Biochemist: What surface does this nanobody cover on its target, the nucleotide exchange factor GrpE from Streptomycetaceae?

The target sequence is: MIDVSEPVEPCALASEFTAALARQQQLAERREEVVTRLHDEVERLRRGEMETALDLVRHSLIRLHDQILRQAEHVTAPLGVDELRDLLTALADEAADTVARTGVERYVPRPGEEFDMVLHRPVGRVAAEGPETDRTVARVVAAGFVQGERVVRKADVVVSRWEPDTP

The starting nanobody is: EVQLVESGGGLVQPGGSLTLSCAASGFSVSLTTAAWYRQAPGKKRELVAYIDSADNASYMKSVKGRFTISRDNAKNSVYLQMNSLRAEDTAVYYCAAGFPGGDDTYWGQGTLVTVSS

Structure prediction before any mutation:
């Protein structure tokens, strides 16, 4: 609505429009500056969060290192095969506990478990004894590791396949 | 970008047939283990069939003789031929693929199969 006491000139409207465009451009430039600063701040915070997470892993690995050396100090006589196997298994369990502190759990499929491509990597196959063991885990070659529903590493398995002889 | 897209689902009468297709992009299915999974409402996802990179196929017990998984390397696609369909085959069917040396499993979004009178 135009003020009836002051008629509107076409040049005055053009000047007002030009000034409004300049203000919008300045606001856009200010918004870009804010976005750039926010992006830089997010990147800086993300790097700091990464270093904190790395420190957790570093401390856990240092603890594992110290545990291994303590086990080595307890070896004061030659080990038999079974004793060496038990020691190495205990160290593997400690390493799995160290990994667990990062939220990643060791997963070892059981023989007879149904094959699942999500959790298992087939690295070999063997003949099944019958159709009821078809598509099952016959042997675990390497453990898998999972974080909730995320598979960090599939377990390496040998799969039983039942295929009757048919010529 | 790695992508799997299923198609061919729908409504079918008991005893009928459907062919599901899974088109892959961003990788070659010839180098993968490809599989079909299914999940009915309120039930656990189950492996229906898989075919390894050497074209050896394996099937769940209830679908042996009725379903056939196949791969067409020229079309970079995996298929599931479903014959003699039963009401218990009603589910969302998912295509999945994984490389022999990799730890990731790639999934499609699923296609619904309804077997009903």
């Amino acid at each position: 609505m135009i003020d009836v006491s002051e008629p509107v000139e076409p040049c005055a409207l053009a000047s007002e429009f030009t000034a409004a465009l300049a203000r919008q451009q300045q606001l856009a430039e200010r918004r870009e500056e804010v976005v750039t600063r926010l992006h830089d701040e997010v990147e800086r915070l993300r790097r700091g969060e990464m270093e904190t997470a790395l420190d957790l892993v570093r401390h856990s690995l240092i603890r594992l290192h110290d545990q291994i050396l303590r086990q080595a100090e307890h070896v004061t006589a030659p080990l038999g095969v079974d004793e060496l196997r038990d020691l190495l298994t205990a160290l593997a369990d400690e390493a799995a506990d160290t990994v667990a502190r990062t939220g990643v759990e060791r997963y070892v499929p059981r023989p007879g478990e149904e094959f699942d491509m999500v959790l298992h990597r087939p690295v070999g196959r063997v003949a099944a004894e019958g159709p009821e063991t078809d598509r099952t885990v016959a042997r675990v070659v390497a453990a898998g590791f999972v974080q909730g529903e995320r598979v960090v590493r599939k377990a390496d398995v040998v799969v039983s396949r039942w295929e009757p002889d048919t010529p | 970008e790695v992508q799997l897209v299923e198609s061919g689902g729908g409504l079918v009468q008991p005893g009928g047939s459907l062919t599901l297709s899974c088109a892959a992009s961003g990788f070659s299915v010839s180098l993968t283990t490809a599989a079909w999974y299914r999940q009915a409402p309120g039930k656990k996802r189950e492996l229906v069939a898989y075919i390894d990179s050497a074209d050896n196929a394996s099937y769940m017990k209830s679908v042996k003789g009725r379903f056939t998984i196949s791969r067409d390397n020229a079309k970079n696609s995996v298929y599931l031929q479903m014959n003699s369909l039963r009401a218990e085959d009603t589910a969302v069917y998912y295509c999945a693929a994984g490389f022999p040396g990799g730890d990731d499993t790639y999934w499609g979004q699923g296609t619904l199969v309804t077997v009903s009178s």

Structural biologist: It covers a patch of strands and loops where hydrophobic side chains lie among charged ones. All structures and binding effects here are computed, not measured. Numbering is sequential along each chain, with no antibody scheme.

Biochemist: In the binder's CDR2, Asn56 only grazes target Arg125 and Arg161. How does Asn56Asp fare against the start?

Structural biologist: It is predicted to fare better, and becomes the current lead. Asp56 forms salt bridges with both arginines, so the gain probably comes from adding a complementary charge with little change in size.

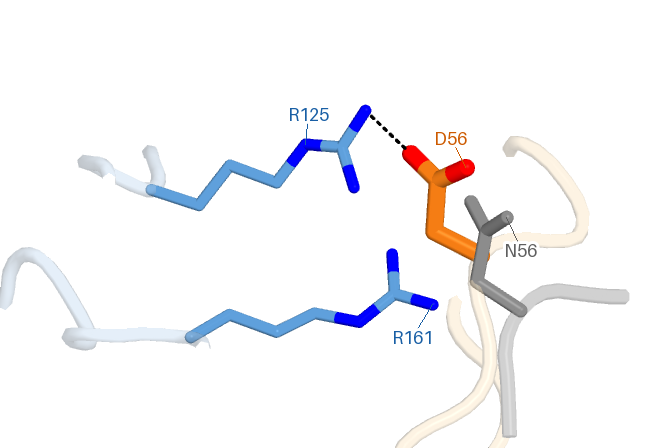
Asn56Asp beside target Arg125 and Arg161, with the old side chain gray, the new one orange and target residues blue. Each close-up shows one of several predicted models, with close polar atoms joined by dashes; the discussion ignores those that don't recur across predictions.

Biochemist: Asp104, in CDR3, lightly touches target Lys154. How does Asp104Trp affect recognition?

Structural biologist: Predicted recognition suffers greatly, so Asp104 stays. The variant cannot be placed reliably on the target, leaving no contacts to interpret. Added bulk or lost charge could be responsible.

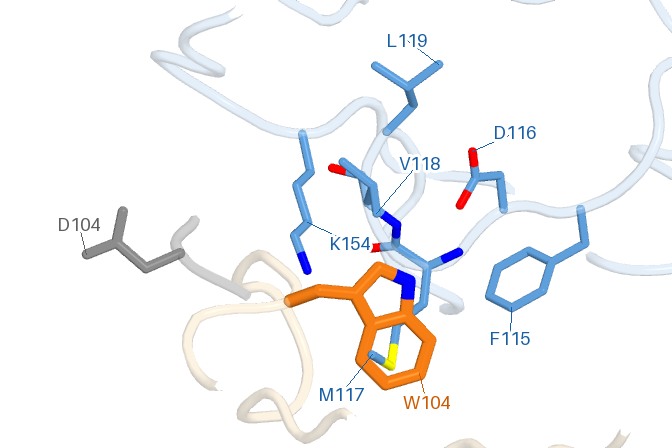
Asp104Trp laid onto the earlier design's pose, with target Phe115 through Leu119 and Lys154.

Biochemist: CDR3's Thr105 hydrogen-bonds to target Lys154. Would Thr105Val make a poorer binder?

Structural biologist: Yes, a poorer one in the prediction, so the lead is unchanged. Valine rests against target Met117 but lacks the hydroxyl for that bond, and the hydrophobic contact apparently fails to compensate.

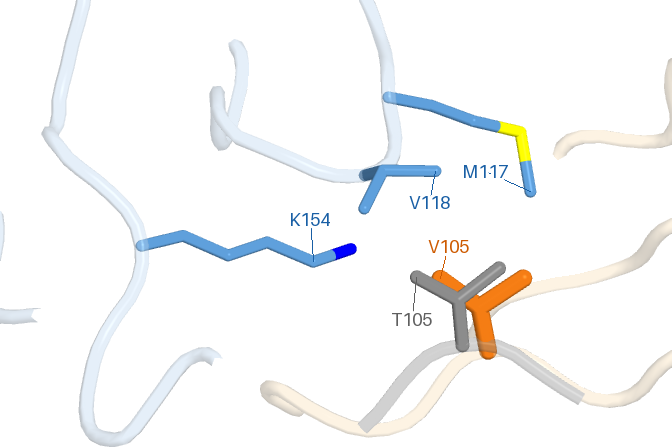
Thr105Val with target Met117, Val118 and Lys154.

Biochemist: Gly101, also in CDR3, has no consistent target contact. Following Gly101Glu, how does binding compare with the current lead?

Structural biologist: It is modelled to bind better, and the substitution is carried forward. Glu101 only brushes target Arg121, so direct contacts explain little. Longer-range attraction to this basic region is one possibility.

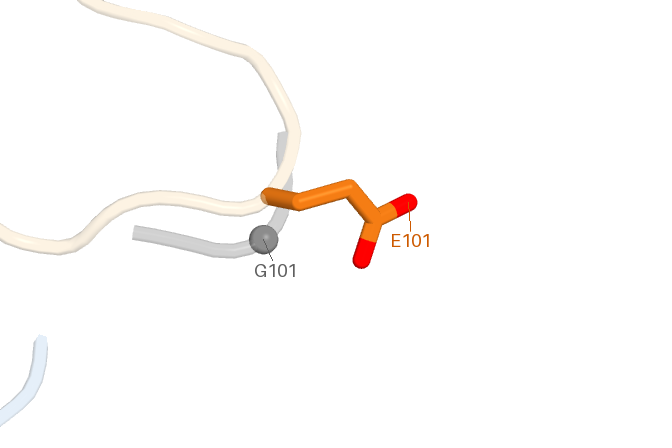
Gly101Glu, with no target residue close enough to be drawn.

Biochemist: Gly98 in CDR3 just reaches target Met117. Should I expect Gly98Ser to leave binding intact, or change it?

Structural biologist: Expect a change for the better, making this the current lead. Ser98 sits against Met117 and hydrogen-bonds to target Lys154, although binder Tyr50 loses contact with target Arg135. A small hydroxyl-bearing side chain seems to fill space while giving the lysine a partner.

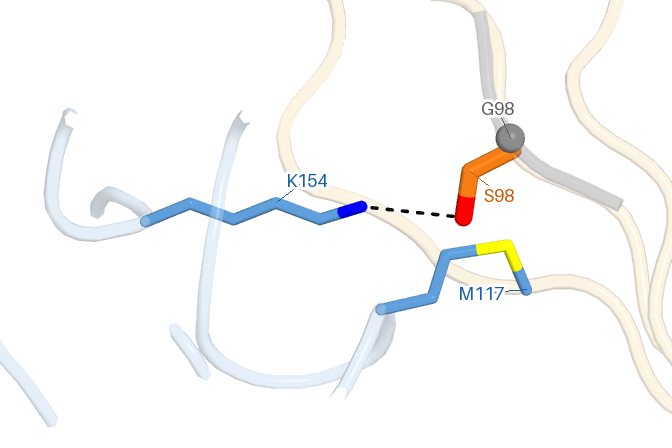
Gly98Ser with target Met117 and Lys154.

Biochemist: Tyr50, in CDR2, lies against target Phe115. Briefly, how does Tyr50Ile fare?

Structural biologist: It fares worse in the prediction, so tyrosine stays. Ile50 touches target Phe115, Met117 and Arg135, and binder Ser58 gains a hydrogen bond to Arg135. However, framework Leu47 loses its packing with Phe115 and Arg135 and its backbone bond to the latter. The aromatic ring may help keep that neighbouring region seated.

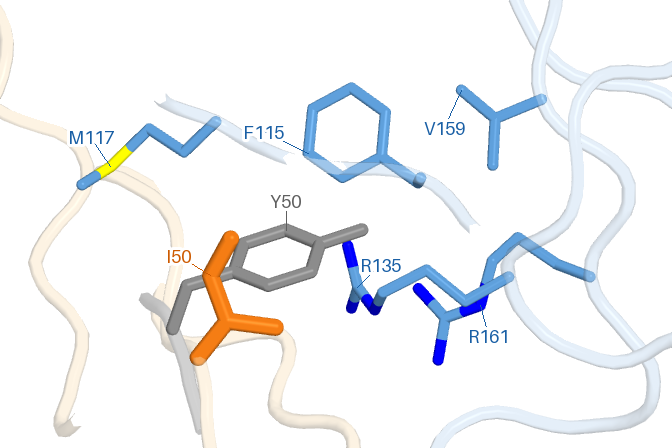
Tyr50Ile with target Phe115, Met117, Arg135, Val159 and Arg161.

Biochemist: CDR2's Tyr59 hydrogen-bonds through its backbone to target Arg135. What does Tyr59Thr do to recognition?

Structural biologist: Computed recognition looks essentially the same, and the lead keeps Tyr59. Threonine preserves that bond and adds backbone and side-chain bonds to target Asp165, whose backbone also bonds to that of binder Ala57. These additions bring no evident benefit, perhaps because they replace bonds to water.

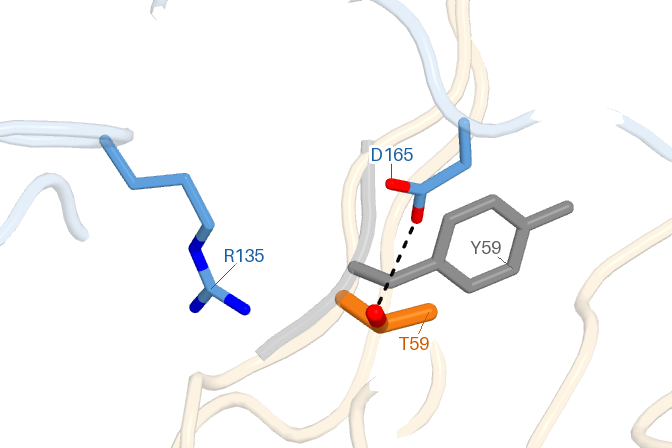
Tyr59Thr with target Arg135 and Asp165.

Biochemist: The backbone of Gly102, in CDR3, hydrogen-bonds to target Arg121. Suppose Gly102Pro were present. Would the binder be poorer?

Structural biologist: Yes, it is predicted to be far poorer, and glycine stays. Pro102 makes no steady target contact, and the interface shifts. Binder Thr33 and Tyr50 now touch target Pro122, while framework Tyr37 gains packing with target Met117 but loses its bond to Asp116. Binder Val48 and Ser58 lose contacts with target Arg135. Proline's ring probably forbids a loop shape that glycine allows.

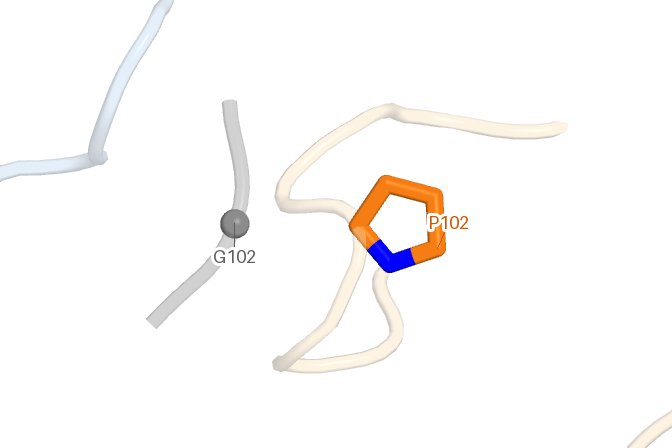
Gly102Pro, with the old binder laid onto the new pose and no target residue close enough to be drawn.

Biochemist: Asp103 in CDR3 forms a salt bridge with target Arg121, lies against Val152 and Arg153, and hydrogen-bonds to the Lys154 backbone. How does binding compare after Asp103Ser?

Structural biologist: It is computed to bind worse than the current lead, and is set aside. Serine offers only a hydrogen bond to the backbone of target Val152. It likely lacks both the charge and the reach for this site.

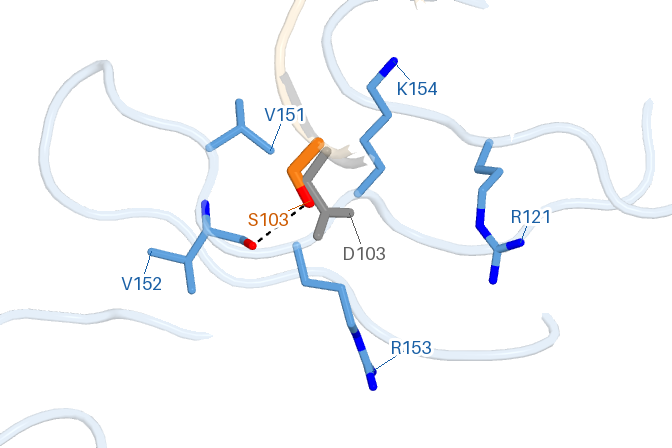
Asp103Ser with target Arg121 and Val151 through Lys154.

Biochemist: Ser58, in CDR2, rests against target Arg135. Does Ser58Asp change binding or leave it intact?

Structural biologist: This step leaves predicted binding intact, and Ser58 stays. Aspartate keeps the Arg135 contact and forms a salt bridge with target Arg161, but lies near target Asp134, so attraction and repulsion may cancel. Arg135 also regains contact with binder Tyr50 and loses its bond to the binder's Val48 backbone.

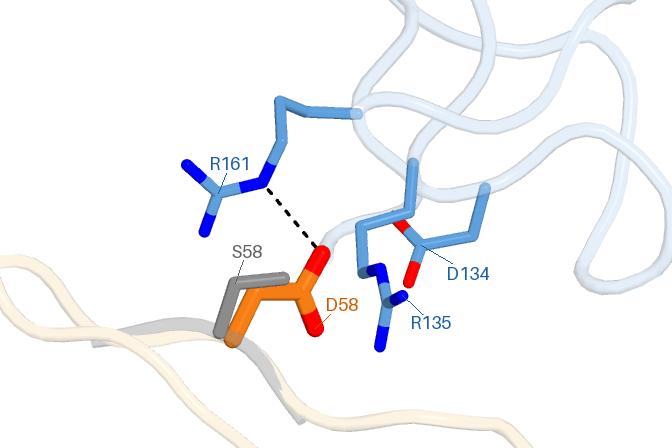
Ser58Asp with target Asp134, Arg135 and Arg161.

Biochemist: Returning to binder Gly102 and its backbone bond to target Arg121, how does Gly102Tyr fare against the current lead?

Structural biologist: It is predicted to fare worse and is not kept. Tyrosine loses that bond and merely skims target Arg121 and Lys154, while binder Tyr50 regains contact with target Arg135. As with proline, the loop may need glycine's conformational freedom.

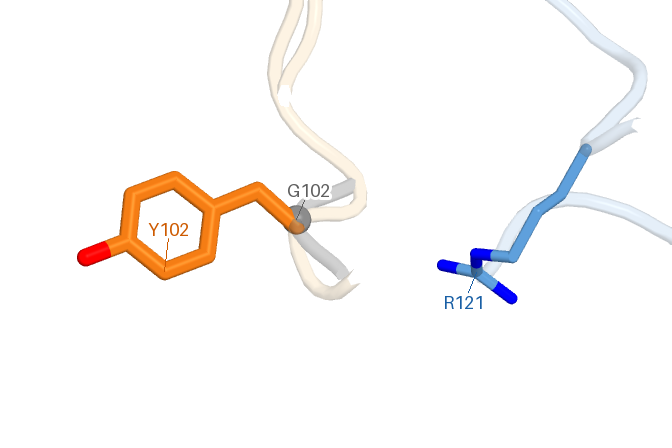
Gly102Tyr with target Arg121.

Biochemist: Binder Ser98 contacts target Met117 and hydrogen-bonds to Lys154. Can you help me understand the effect of Ser98Tyr on recognition?

Structural biologist: Modelled recognition suffers severely, so serine stays. No trustworthy bound arrangement emerges. Since serine improves on glycine, my inference is that this site has room for a small side chain but not an aromatic ring.

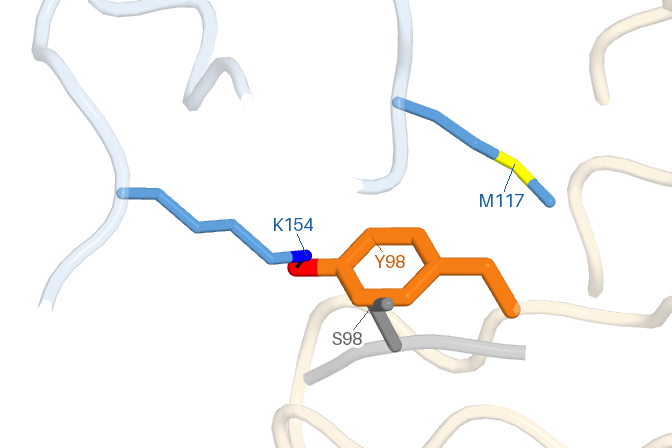
Ser98Tyr with target Met117 and Lys154.

Biochemist: In CDR1, Thr33 sits against target Met117. With Thr33Asn, would the binder be poorer?

Structural biologist: No, it is predicted to be better, and becomes the current lead. Asn33 hardly touches Met117, but binder Tyr50 now settles against that methionine. Binder Val48 and Tyr59 lose their backbone bonds to target Arg135. Repacking around Met117 may help, though the contacts do not clearly explain the gain.

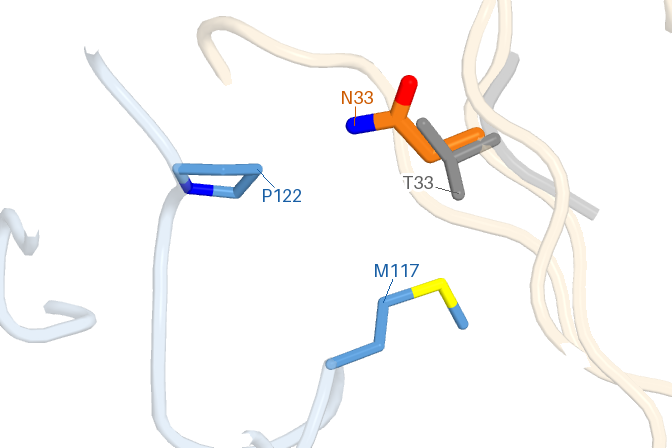
Thr33Asn with target Met117 and Pro122.

Biochemist: Binder Asp103 still pairs with target Arg121 and contacts Val152, Arg153 and the Lys154 backbone. Following Asp103Tyr, how does binding compare?

Structural biologist: It is expected to bind worse, so aspartate stays. The ring lies against Arg121, Arg153 and Lys154 without the salt bridge or hydrogen bond. Arg121 also loses bonds to the backbones of binder Pro100 and Gly102, bonding to that of Glu101 instead. Together with the serine result, this suggests the carboxylate matters.

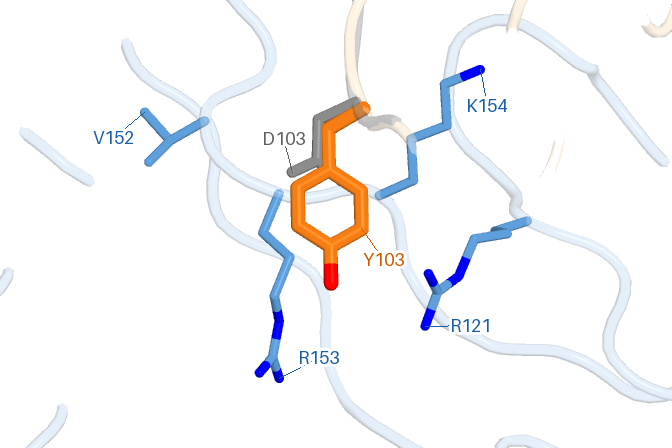
Asp103Tyr with target Arg121, Val152, Arg153 and Lys154.

Biochemist: Binder Tyr59 now makes only glancing contact with target Arg135. Should I expect Tyr59Phe to alter binding?

Structural biologist: Expect this step to leave it intact, and the lead is unchanged. Phenylalanine makes the same faint contact. With threonine also tolerated earlier, this side chain seems to contribute little.

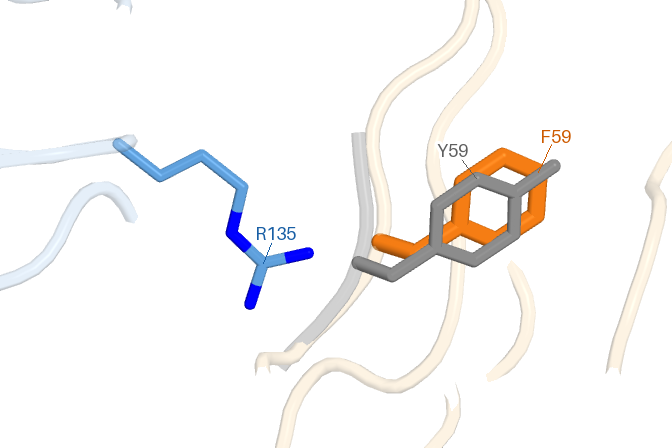
Tyr59Phe with target Arg135.

Biochemist: Which design is best overall?

Structural biologist: The one carrying Thr33Asn/Asn56Asp/Gly98Ser/Gly101Glu. It is predicted to bind far better than the start, with a confidently modelled interface.

Its sequence is: EVQLVESGGGLVQPGGSLTLSCAASGFSVSLTNAAWYRQAPGKKRELVAYIDSADDASYMKSVKGRFTISRDNAKNSVYLQMNSLRAEDTAVYYCAASFPEGDDTYWGQGTLVTVSS

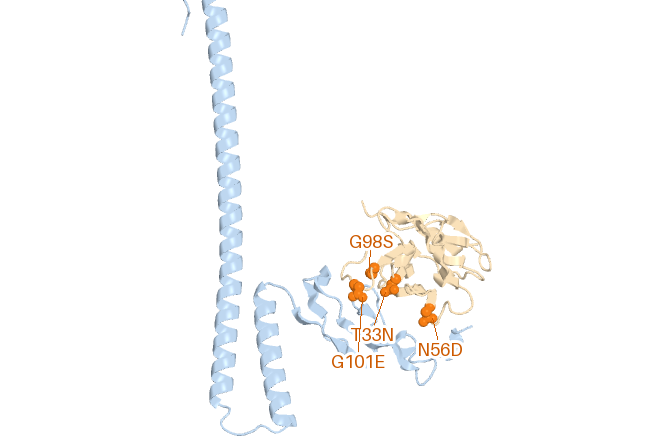
The whole final complex, with the target pale blue, the binder pale orange and side chains that differ from the start as orange spheres.

Biochemist: So what does this target want from a binder?

Structural biologist: The predictions favor acidic side chains facing its arginines: binder Asp56 at Arg125 and Arg161, and Asp103 at Arg121, with Glu101 nearby. Around target Met117 and Lys154, they favor modest polar side chains, namely binder Asn33, Ser98 and Thr105. Aromatic Tyr50 and framework Leu47 cover target Phe115, and Gly102 offers its backbone to target Arg121.

Other framework contacts appear in the model, though no substitution tests them: Tyr37 bonds to target Asp116, Lys64 pairs with target Asp134 and Asp165, and Trp107 lies against target Val118.

Binder positions 58 and 59 tolerate the substitutions tried, without gain. The predictions argue against removing the carboxylate at 103, the ring at 50 or the hydroxyl at 105, and against replacing Gly102. They most strongly disfavor proline at 102 and bulky aromatics at 98 or 104.